# Side-chain recognition between a nanobody and PatD

The target is the heterocyst frequency control protein PatD from Tumidithrix elongata.

Target sequence: MTYTQPEERSMGNNQYIFLKEKLEKLKEELGQVSDRDTNSVKHLGQLHSEIQSFFQSQILDIPISSASSELEEKILSYYVELNKQLKLLGVDFTMLQVARNPTTWQQRQQQAIARLSTLISYCEALLEVRF

Starting nanobody, numbered sequentially along the chain: QVQLVESGGGLVQPGGSLRLSCAASGFTSDISLMGWYRQAPGKQRELVARFHESLPPYYADSVKGRFTISGDNAKNTVYLQMNSLKPEDTAVYYCNALQTNPADPFDPDSYWGQGTQVTVSS

A model of the two together, with the target as the first chain:
Amino acid sequence: MTYTQPEERSMGNNQYIFLKEKLEKLKEELGQVSDRDTNSVKHLGQLHSEIQSFFQSQILDIPISSASSELEEKILSYYVELNKQLKLLGVDFTMLQVARNPTTWQQRQQQAIARLSTLISYCEALLEVRF
Amino acid sequence: QVQLVESGGGLVQPGGSLRLSCAASGFTSDISLMGWYRQAPGKQRELVARFHESLPPYYADSVKGRFTISGDNAKNTVYLQMNSLKPEDTAVYYCNALQTNPADPFDPDSYWGQGTQVTVSS
Repeated sequence: MTYTQPEERSMGNNQYIFLKEKLEKLKEELGQVSDRDTNSVKHLGQLHSEIQSFFQSQILDIPISSASSELEEKILSYYVELNKQLKLLGVDFTMLQVARNPTTWQQRQQQAIARLSTLISYCEALLEVRF
Repeated sequence: QVQLVESGGGLVQPGGSLRLSCAASGFTSDISLMGWYRQAPGKQRELVARFHESLPPYYADSVKGRFTISGDNAKNTVYLQMNSLKPEDTAVYYCNALQTNPADPFDPDSYWGQGTQVTVSS
């Protein structure tokens, strides 16, 4: 049976889905890169920069439409944590680009992958919050 | 004790200016986000402006170009410069601070000031 009920998602839900999908792709691609592939690491860093710009312009800069101040505070809390983790992810990609030791590189790759999983879980939580 | 203290409200004629200040004290860790909300009689509280040190500020459409939010990180203080004030800007203005909880990032601490009245009337 196909789901046929009217779309109940707000404009914000569409943006959370796009953010989640971009993060999932970035995580998948990062998991396939080796320490010898410096051009791929640079490309992933640019993808991260694009994701961060999207978050700023399409999520952070948009007024929260909410029925209550308690719900708004929870949504803002996710935004604060998303912003923090997206900024730290940028640091992760910078460190991947400069790491010379293969063990250090793998440790930083694992940290970035874990951070992407955290970011994705925040998007999932936002999608489950009802307005 | 955590406190947010607003100041700078008052009565002003249309076209006038006011500068609101909010000083935060008693926090044991960094404040993640500060902002100004307002509530007119009979209306819901609405976000006016949001400040974050490393991001462009956010403004509600109704105040863009007229209001400017800024911060002084050394003093844990946020300011709202309100220019070209209109009668529609009449409200109680509240400072808000959001402090994320590292132990539970999905249950943040939210703090509110007592509010400062802004009245725009001829």

All structures here are models, and every effect on binding is a computed estimate that no experiment has tested.

## 1. R50→F

The nanobody mutation R50→F, in CDR2, is predicted to weaken binding. It trades a positive charge for an aromatic ring, but neither version settles reliably on PatD, so contacts cannot explain the difference. The starting design remains the template.

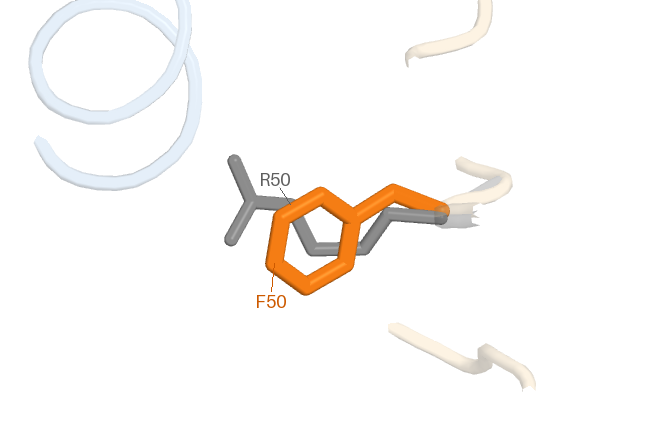
R50→F, with the old side chain (gray) overlaid on the pose of the new one (orange); target residues, blue in close-ups, are too distant to appear. These views use one predicted model apiece and draw its polar contacts as dashes; the text follows the consensus of the predictions, so the two can differ.

## 2. R50→F and L98→N

Pairing R50→F with L98→N in CDR3 is computed to be unfavorable. The binding geometry remains uncertain, leaving no structural explanation, and the template is unchanged.

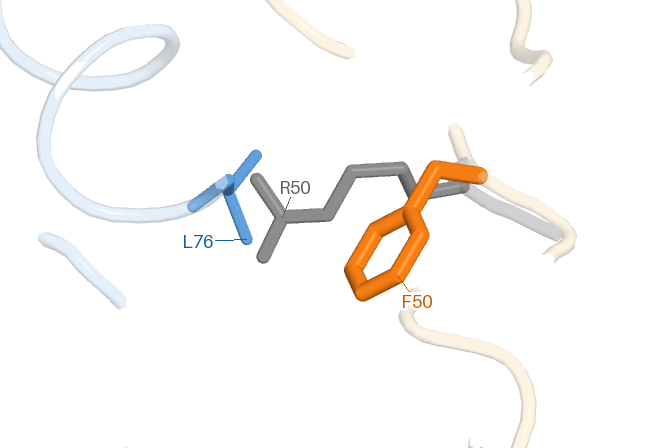
R50→F near target L76, with the old binder overlaid on the new pose.

## 3. R50→I and S54→G

With R50→I and S54→G, both in CDR2, predicted affinity is lower. Two polar side chains are removed, but there is again no dependable pose to interpret. Neither mutation is kept.

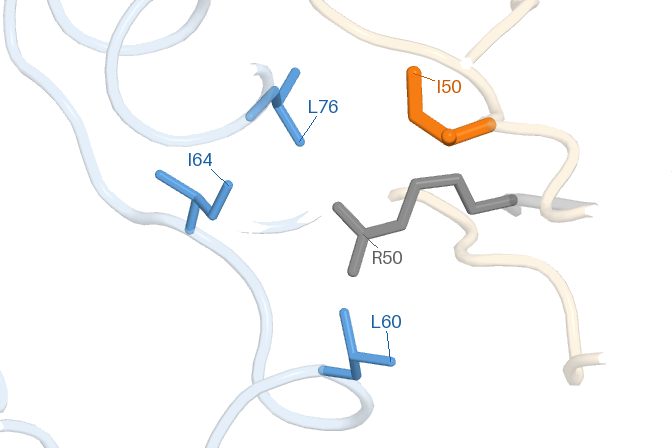
R50→I with target L60, I64 and L76.

## 4. S110→R

S110→R in CDR3 is predicted to strengthen binding. The nanobody now takes a defined position, with R110 forming a salt bridge to E73 on a target helix. Arginine offers reach and a positive charge that serine lacks, which plausibly helps anchor the loop. This variant becomes the template.

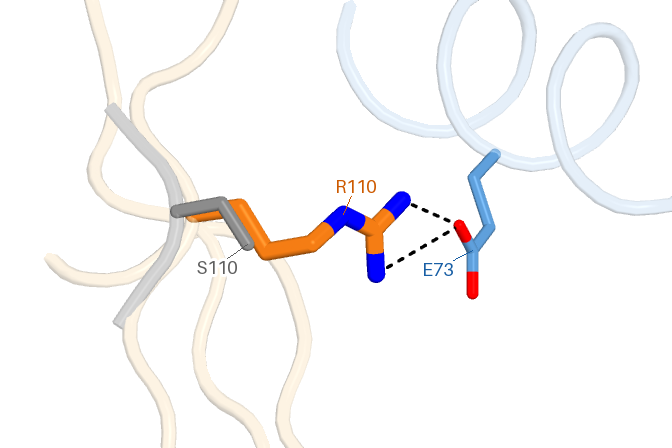
S110→R beside target E73, with the old binder overlaid on the new pose.

## 5. S54→Q and P105→V

Together, S54→Q in CDR2 and P105→V in CDR3 are expected to hurt. Glutamine loses serine's hydrogen bond to target N83. Valine retains proline's packing against target Y78 and Y122 and adds a backbone hydrogen bond to Y78, but leaves E81.

Nearby, binder P102 loses its backbone hydrogen bond to target Y122, and binder F106 comes away from target K74. Either mutation could be responsible, and both are dropped.

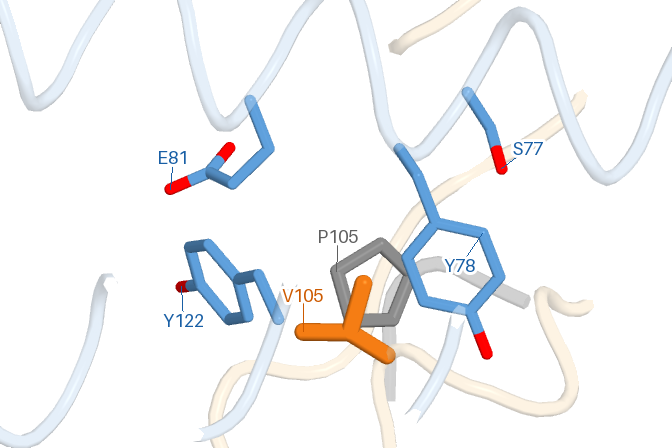
P105→V among target S77, Y78, E81 and Y122.

## 6. F106→G

The predicted effect of F106→G in CDR3 is positive. Phenylalanine lies against target L71, K74, Y78 and V129, whereas glycine only grazes K74 and Y78. Lost packing does not explain a gain, though glycine may let the backbone relax next to binder P105. The template takes G106.

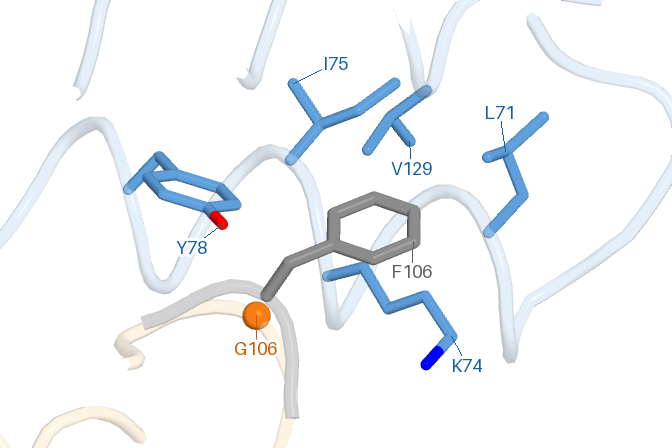
F106→G with target L71, K74, I75, Y78 and V129.

## 7. L55→A

L55→A in CDR2 leaves predicted affinity essentially unchanged. Leucine covers target L76 and V80, while the smaller alanine meets L60 instead. Binder R50 loses its salt bridge to target E72, but binder L33 and T100 now reach target V80, and binder S54 gains a backbone hydrogen bond to target Q56. These shifts may cancel out. The template keeps L55.

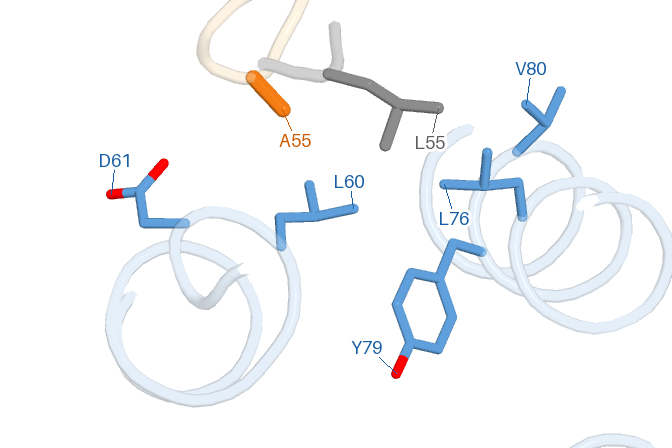
L55→A with target L60, D61, L76, Y79 and V80.

## 8. L55→V and P105→K

Predicted affinity falls when L55→V accompanies P105→K. The shorter valine scarcely reaches target L60 and V80. Lysine leaves proline's site at target Y78, E81 and Y122 to lie along A125 and form a salt bridge with E128.

Binder R50 shifts its packing from target L76 to E73, and binder P102 still touches target Y122 but loses its backbone hydrogen bond. The new charge pair apparently cannot cover these losses, and the template stands.

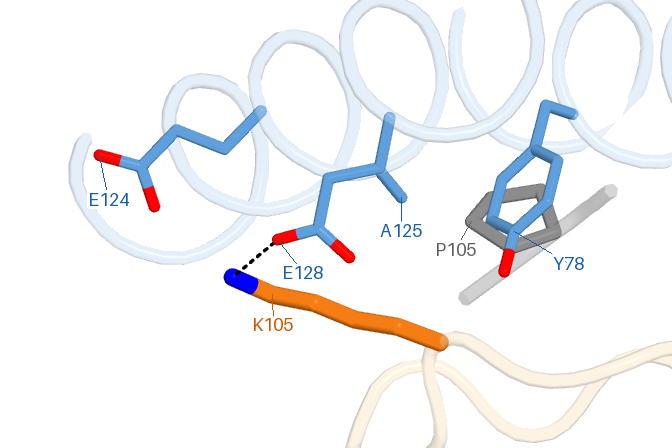
P105→K with target Y78, E124, A125 and E128, the old binder overlaid on the new pose.

## 9. L33→E and P102→D

L33→E in CDR1 with P102→D in CDR3 is computed to be strongly unfavorable. In the template, L33 rests against target E73 and L76, and P102 against target E81. The variant has no reliable pose. Repulsion is a reasonable inference, since each new carboxylate replaces a nonpolar side chain beside a target glutamate. Both are discarded.

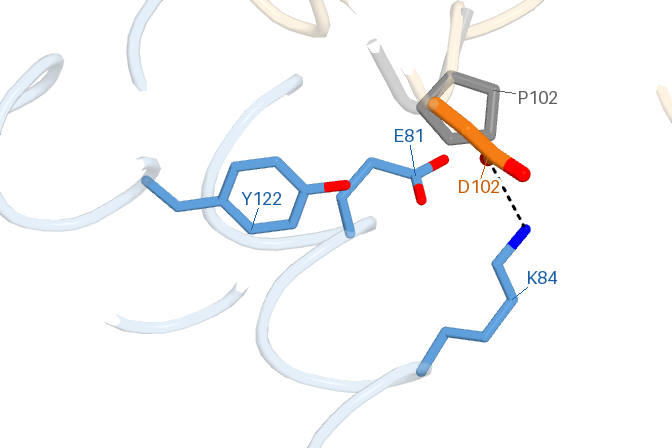
P102→D near target E81, K84 and Y122.

## 10. L33→I and S54→A

The combination of L33→I and S54→A is expected to help. Isoleucine contacts target L76 and V80 instead of E73 and L76, a more uniformly hydrophobic setting. Alanine gives up the hydrogen bond to target N83, which therefore appears dispensable.

Binder T100 gains packing against target V80 and E81 and a hydrogen bond to the latter, while binder L55 withdraws from V80. The two mutations' contributions cannot be separated, and both enter the template.

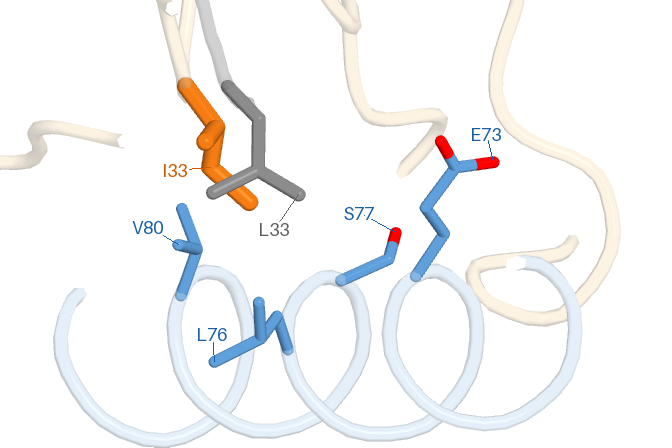
L33→I with target E73, L76, S77 and V80.

## 11. N101→S and P102→F

For N101→S and P102→F in CDR3, the predicted effect is about neutral. Binder residue 101 only brushes target E81 in either form. Phenylalanine exchanges proline's contact with target E81 for Q85 and T118, preserving the backbone hydrogen bond to Y122. That surviving bond may explain the tolerance. Neither mutation is adopted.

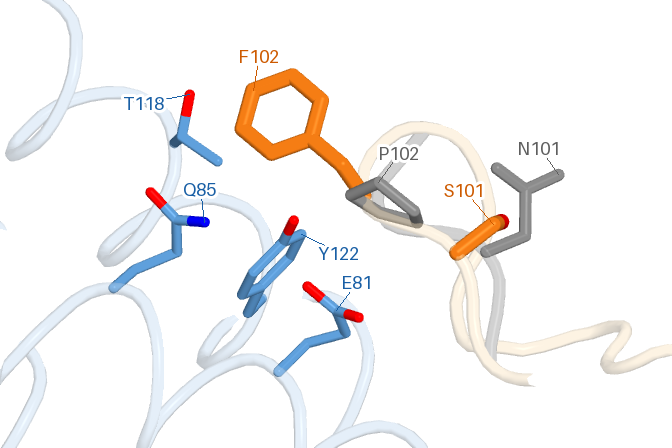
P102→F and N101→S with target E81, Q85, T118 and Y122.

## 12. R50→K, L55→F and P105→S

R50→K, L55→F and P105→S together are predicted to weaken binding greatly. In the template, R50 pairs with target E72 and leans on L76, while binder L55 meets target Y79. Binder P105 fits against target Y78, E81 and Y122, with a backbone hydrogen bond to S77. Altering all three leaves no trustworthy pose, so the cause cannot be localized. The template is retained.

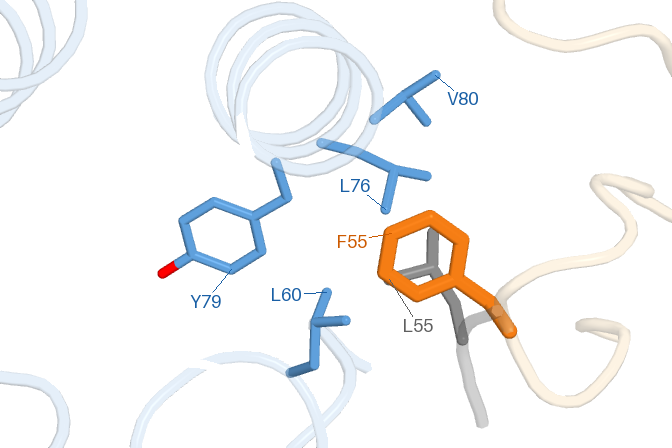
L55→F with target L60, L76, Y79 and V80.

## 13. T100→I and D107→N

Predicted affinity is higher with T100→I and D107→N, both in CDR3. Isoleucine keeps threonine's packing against target S77 and V80 but gives up E81, including the hydrogen bond. Asparagine hydrogen-bonds to target K74, where aspartate has no lasting contact.

Binder L55 regains target V80, although binder P105, G106 and P108 lose contacts with target S77 or Y78. More hydrocarbon beside target V80 and less negative charge near an acidic surface may outweigh those losses. Both mutations are carried forward.

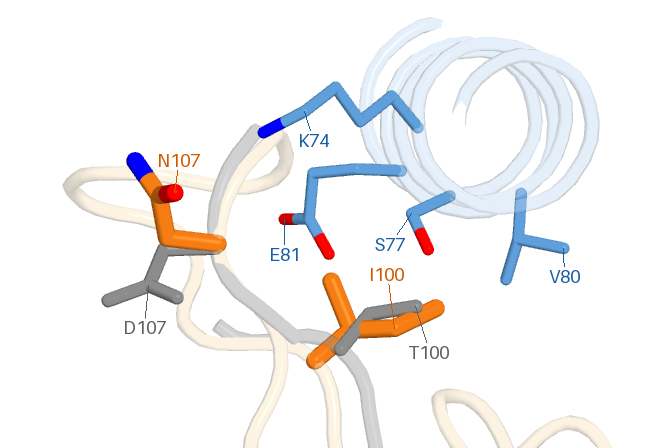
T100→I and D107→N with target K74, S77, V80 and E81.

## 14. D30→S and P56→K

D30→S in CDR1 and P56→K in CDR2 make no appreciable difference to predicted binding. Binder residue 30 has no persistent target partner either way. Proline rests against target D61, whereas lysine only skims it and forms no salt bridge despite the opposite charge. The template stays as it is.

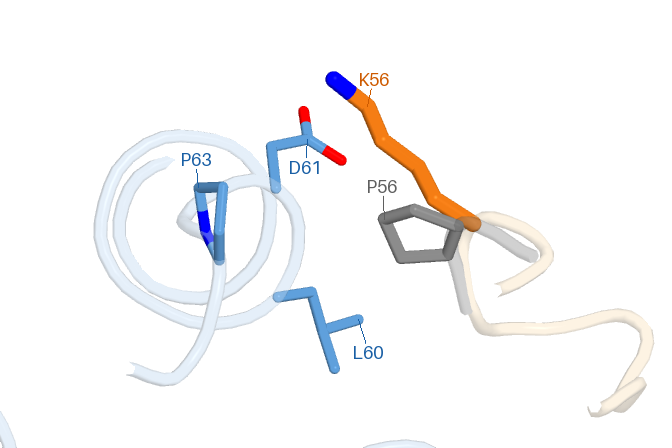
P56→K near target L60, D61 and P63.

## 15. P102→L and D104→W

The CDR3 mutations P102→L and D104→W are expected to hurt substantially. Leucine loses proline's packing against target E81 and the backbone hydrogen bond to Y122. Aspartate is only marginally in touch with target Y78, and the bulky tryptophan finds no stable partner. The pair may distort the loop, and it is not kept.

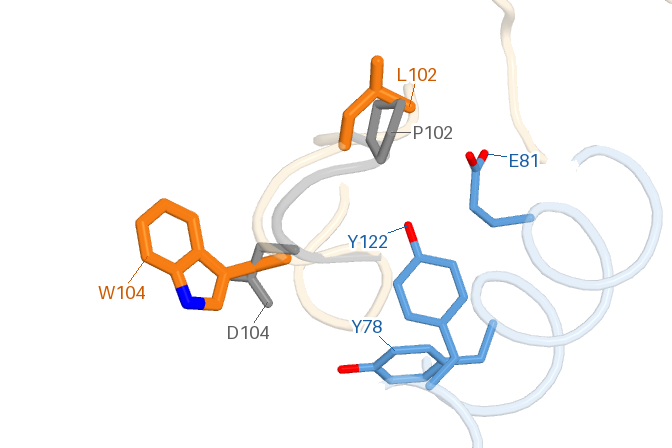
P102→L and D104→W with target Y78, E81 and Y122.

## 16. I33→Q and R110→Q

For I33→Q with R110→Q, the predicted effect is strongly negative. Polar Q33 fails to reproduce isoleucine's packing against target L76 and V80, and neutral Q110 cannot form the salt bridge to target E73.

CDR2 also loosens: binder R50, L55 and P56 lose target E72, L76 and D61, respectively. A new contact between binder I100 and target E81 seems to be little compensation. The template keeps I33 and R110.

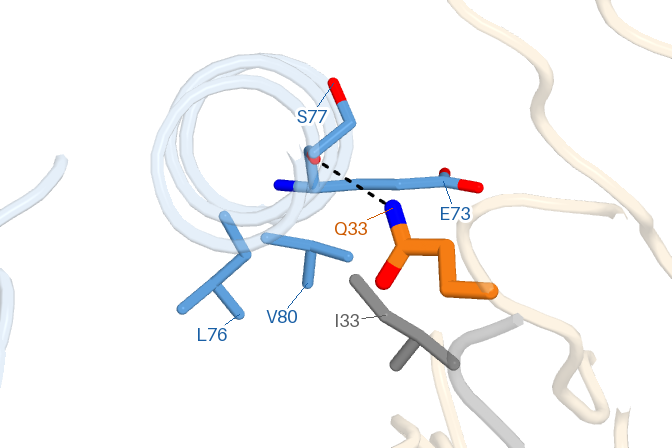
I33→Q with target E73, L76, S77 and V80.

## 17. R50→K and P105→L

With R50→K and P105→L, predicted affinity is much lower. Lysine still lies against target L76 but switches the salt bridge from E72 to E73, and leucine touches the same target residues as proline.

Elsewhere, binder P56 gains target L60, but hydrogen bonds disappear between binder framework Y37 and target E73, and between the binder P102 backbone and target Y122. These indirect losses may explain why modest substitutions cost so much. Both are dropped.

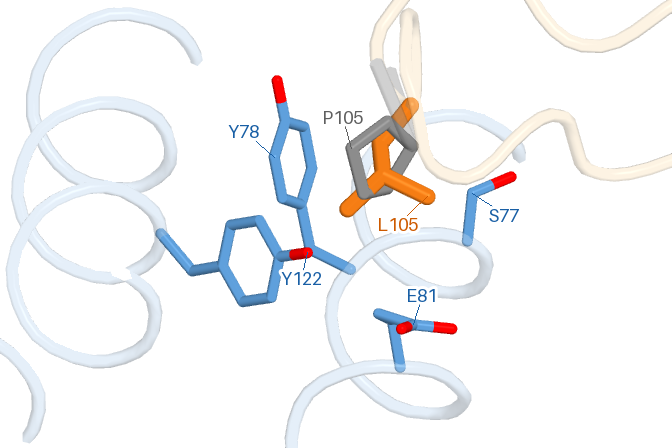
P105→L among target S77, Y78, E81 and Y122.

## 18. S29→F, I31→D and S32→A

The CDR1 set S29→F, I31→D and S32→A is computed to be favorable. Isoleucine merely rests against target K84, whereas aspartate forms a salt bridge with it. Binder residues 29 and 32 make no sustained target contact before or after. The charge pair is a plausible explanation, although no variant isolates it. All three join the template.

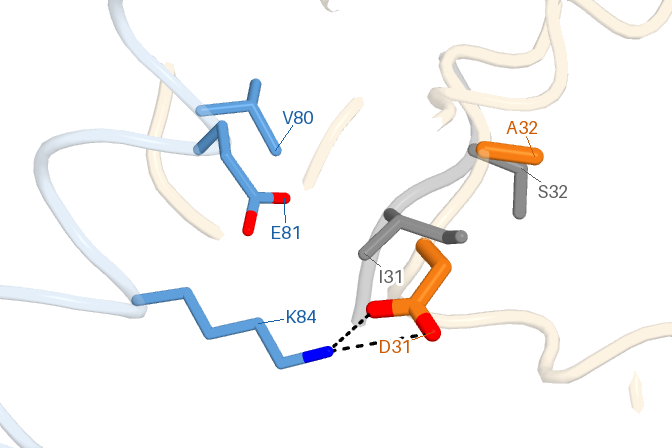
I31→D and S32→A with target V80, E81 and K84.

## The resulting design

The best design overall comes from trial 18 and carries S29→F, I31→D, S32→A, L33→I, S54→A, T100→I, F106→G, D107→N and S110→R. Its predicted affinity is far higher than that of the starting nanobody, and its interface is modeled with confidence.

Final sequence: QVQLVESGGGLVQPGGSLRLSCAASGFTFDDAIMGWYRQAPGKQRELVARFHEALPPYYADSVKGRFTISGDNAKNTVYLQMNSLKPEDTAVYYCNALQINPADPGNPDRYWGQGTQVTVSS

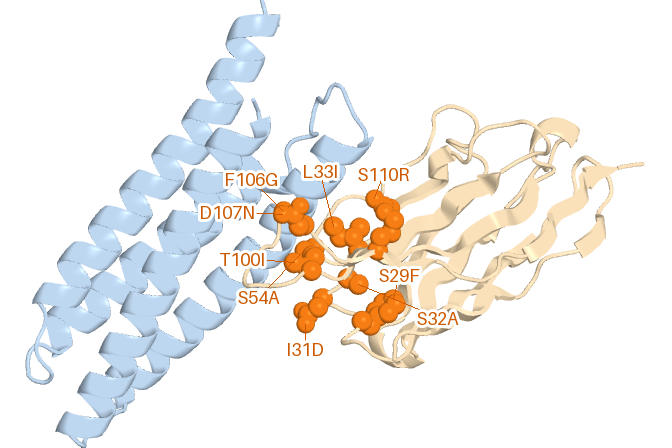
The final complex, with PatD in pale blue, the nanobody in pale orange and side chains that differ from the start as orange spheres.

## What PatD asks of a binder

The predictions favor a nonpolar center flanked by complementary charges. Binder I33, L55 and I100 supply aliphatic side chains to the helical patch around target L76 and V80, supported by binder R50 and H52. On one side, target E73 takes a salt bridge from binder R110 and a hydrogen bond from binder Y37. On the other, target K84 pairs with an aspartate at binder position 31.

In CDR3, they favor proline at 105 against target Y78, E81 and Y122, with glycine at 106 and asparagine at 107 hydrogen-bonding to target K74. The backbone at binder position 102 should keep its hydrogen bond to target Y122, since every variant that loses it has lower predicted affinity.

The changes to avoid are acidic side chains facing target E73 or E81, polar residues at binder position 33, loss of the charge at 110, and replacement of binder R50 or P105. Most of these cautions rest on combined mutations, so the cost of each alone remains uncertain.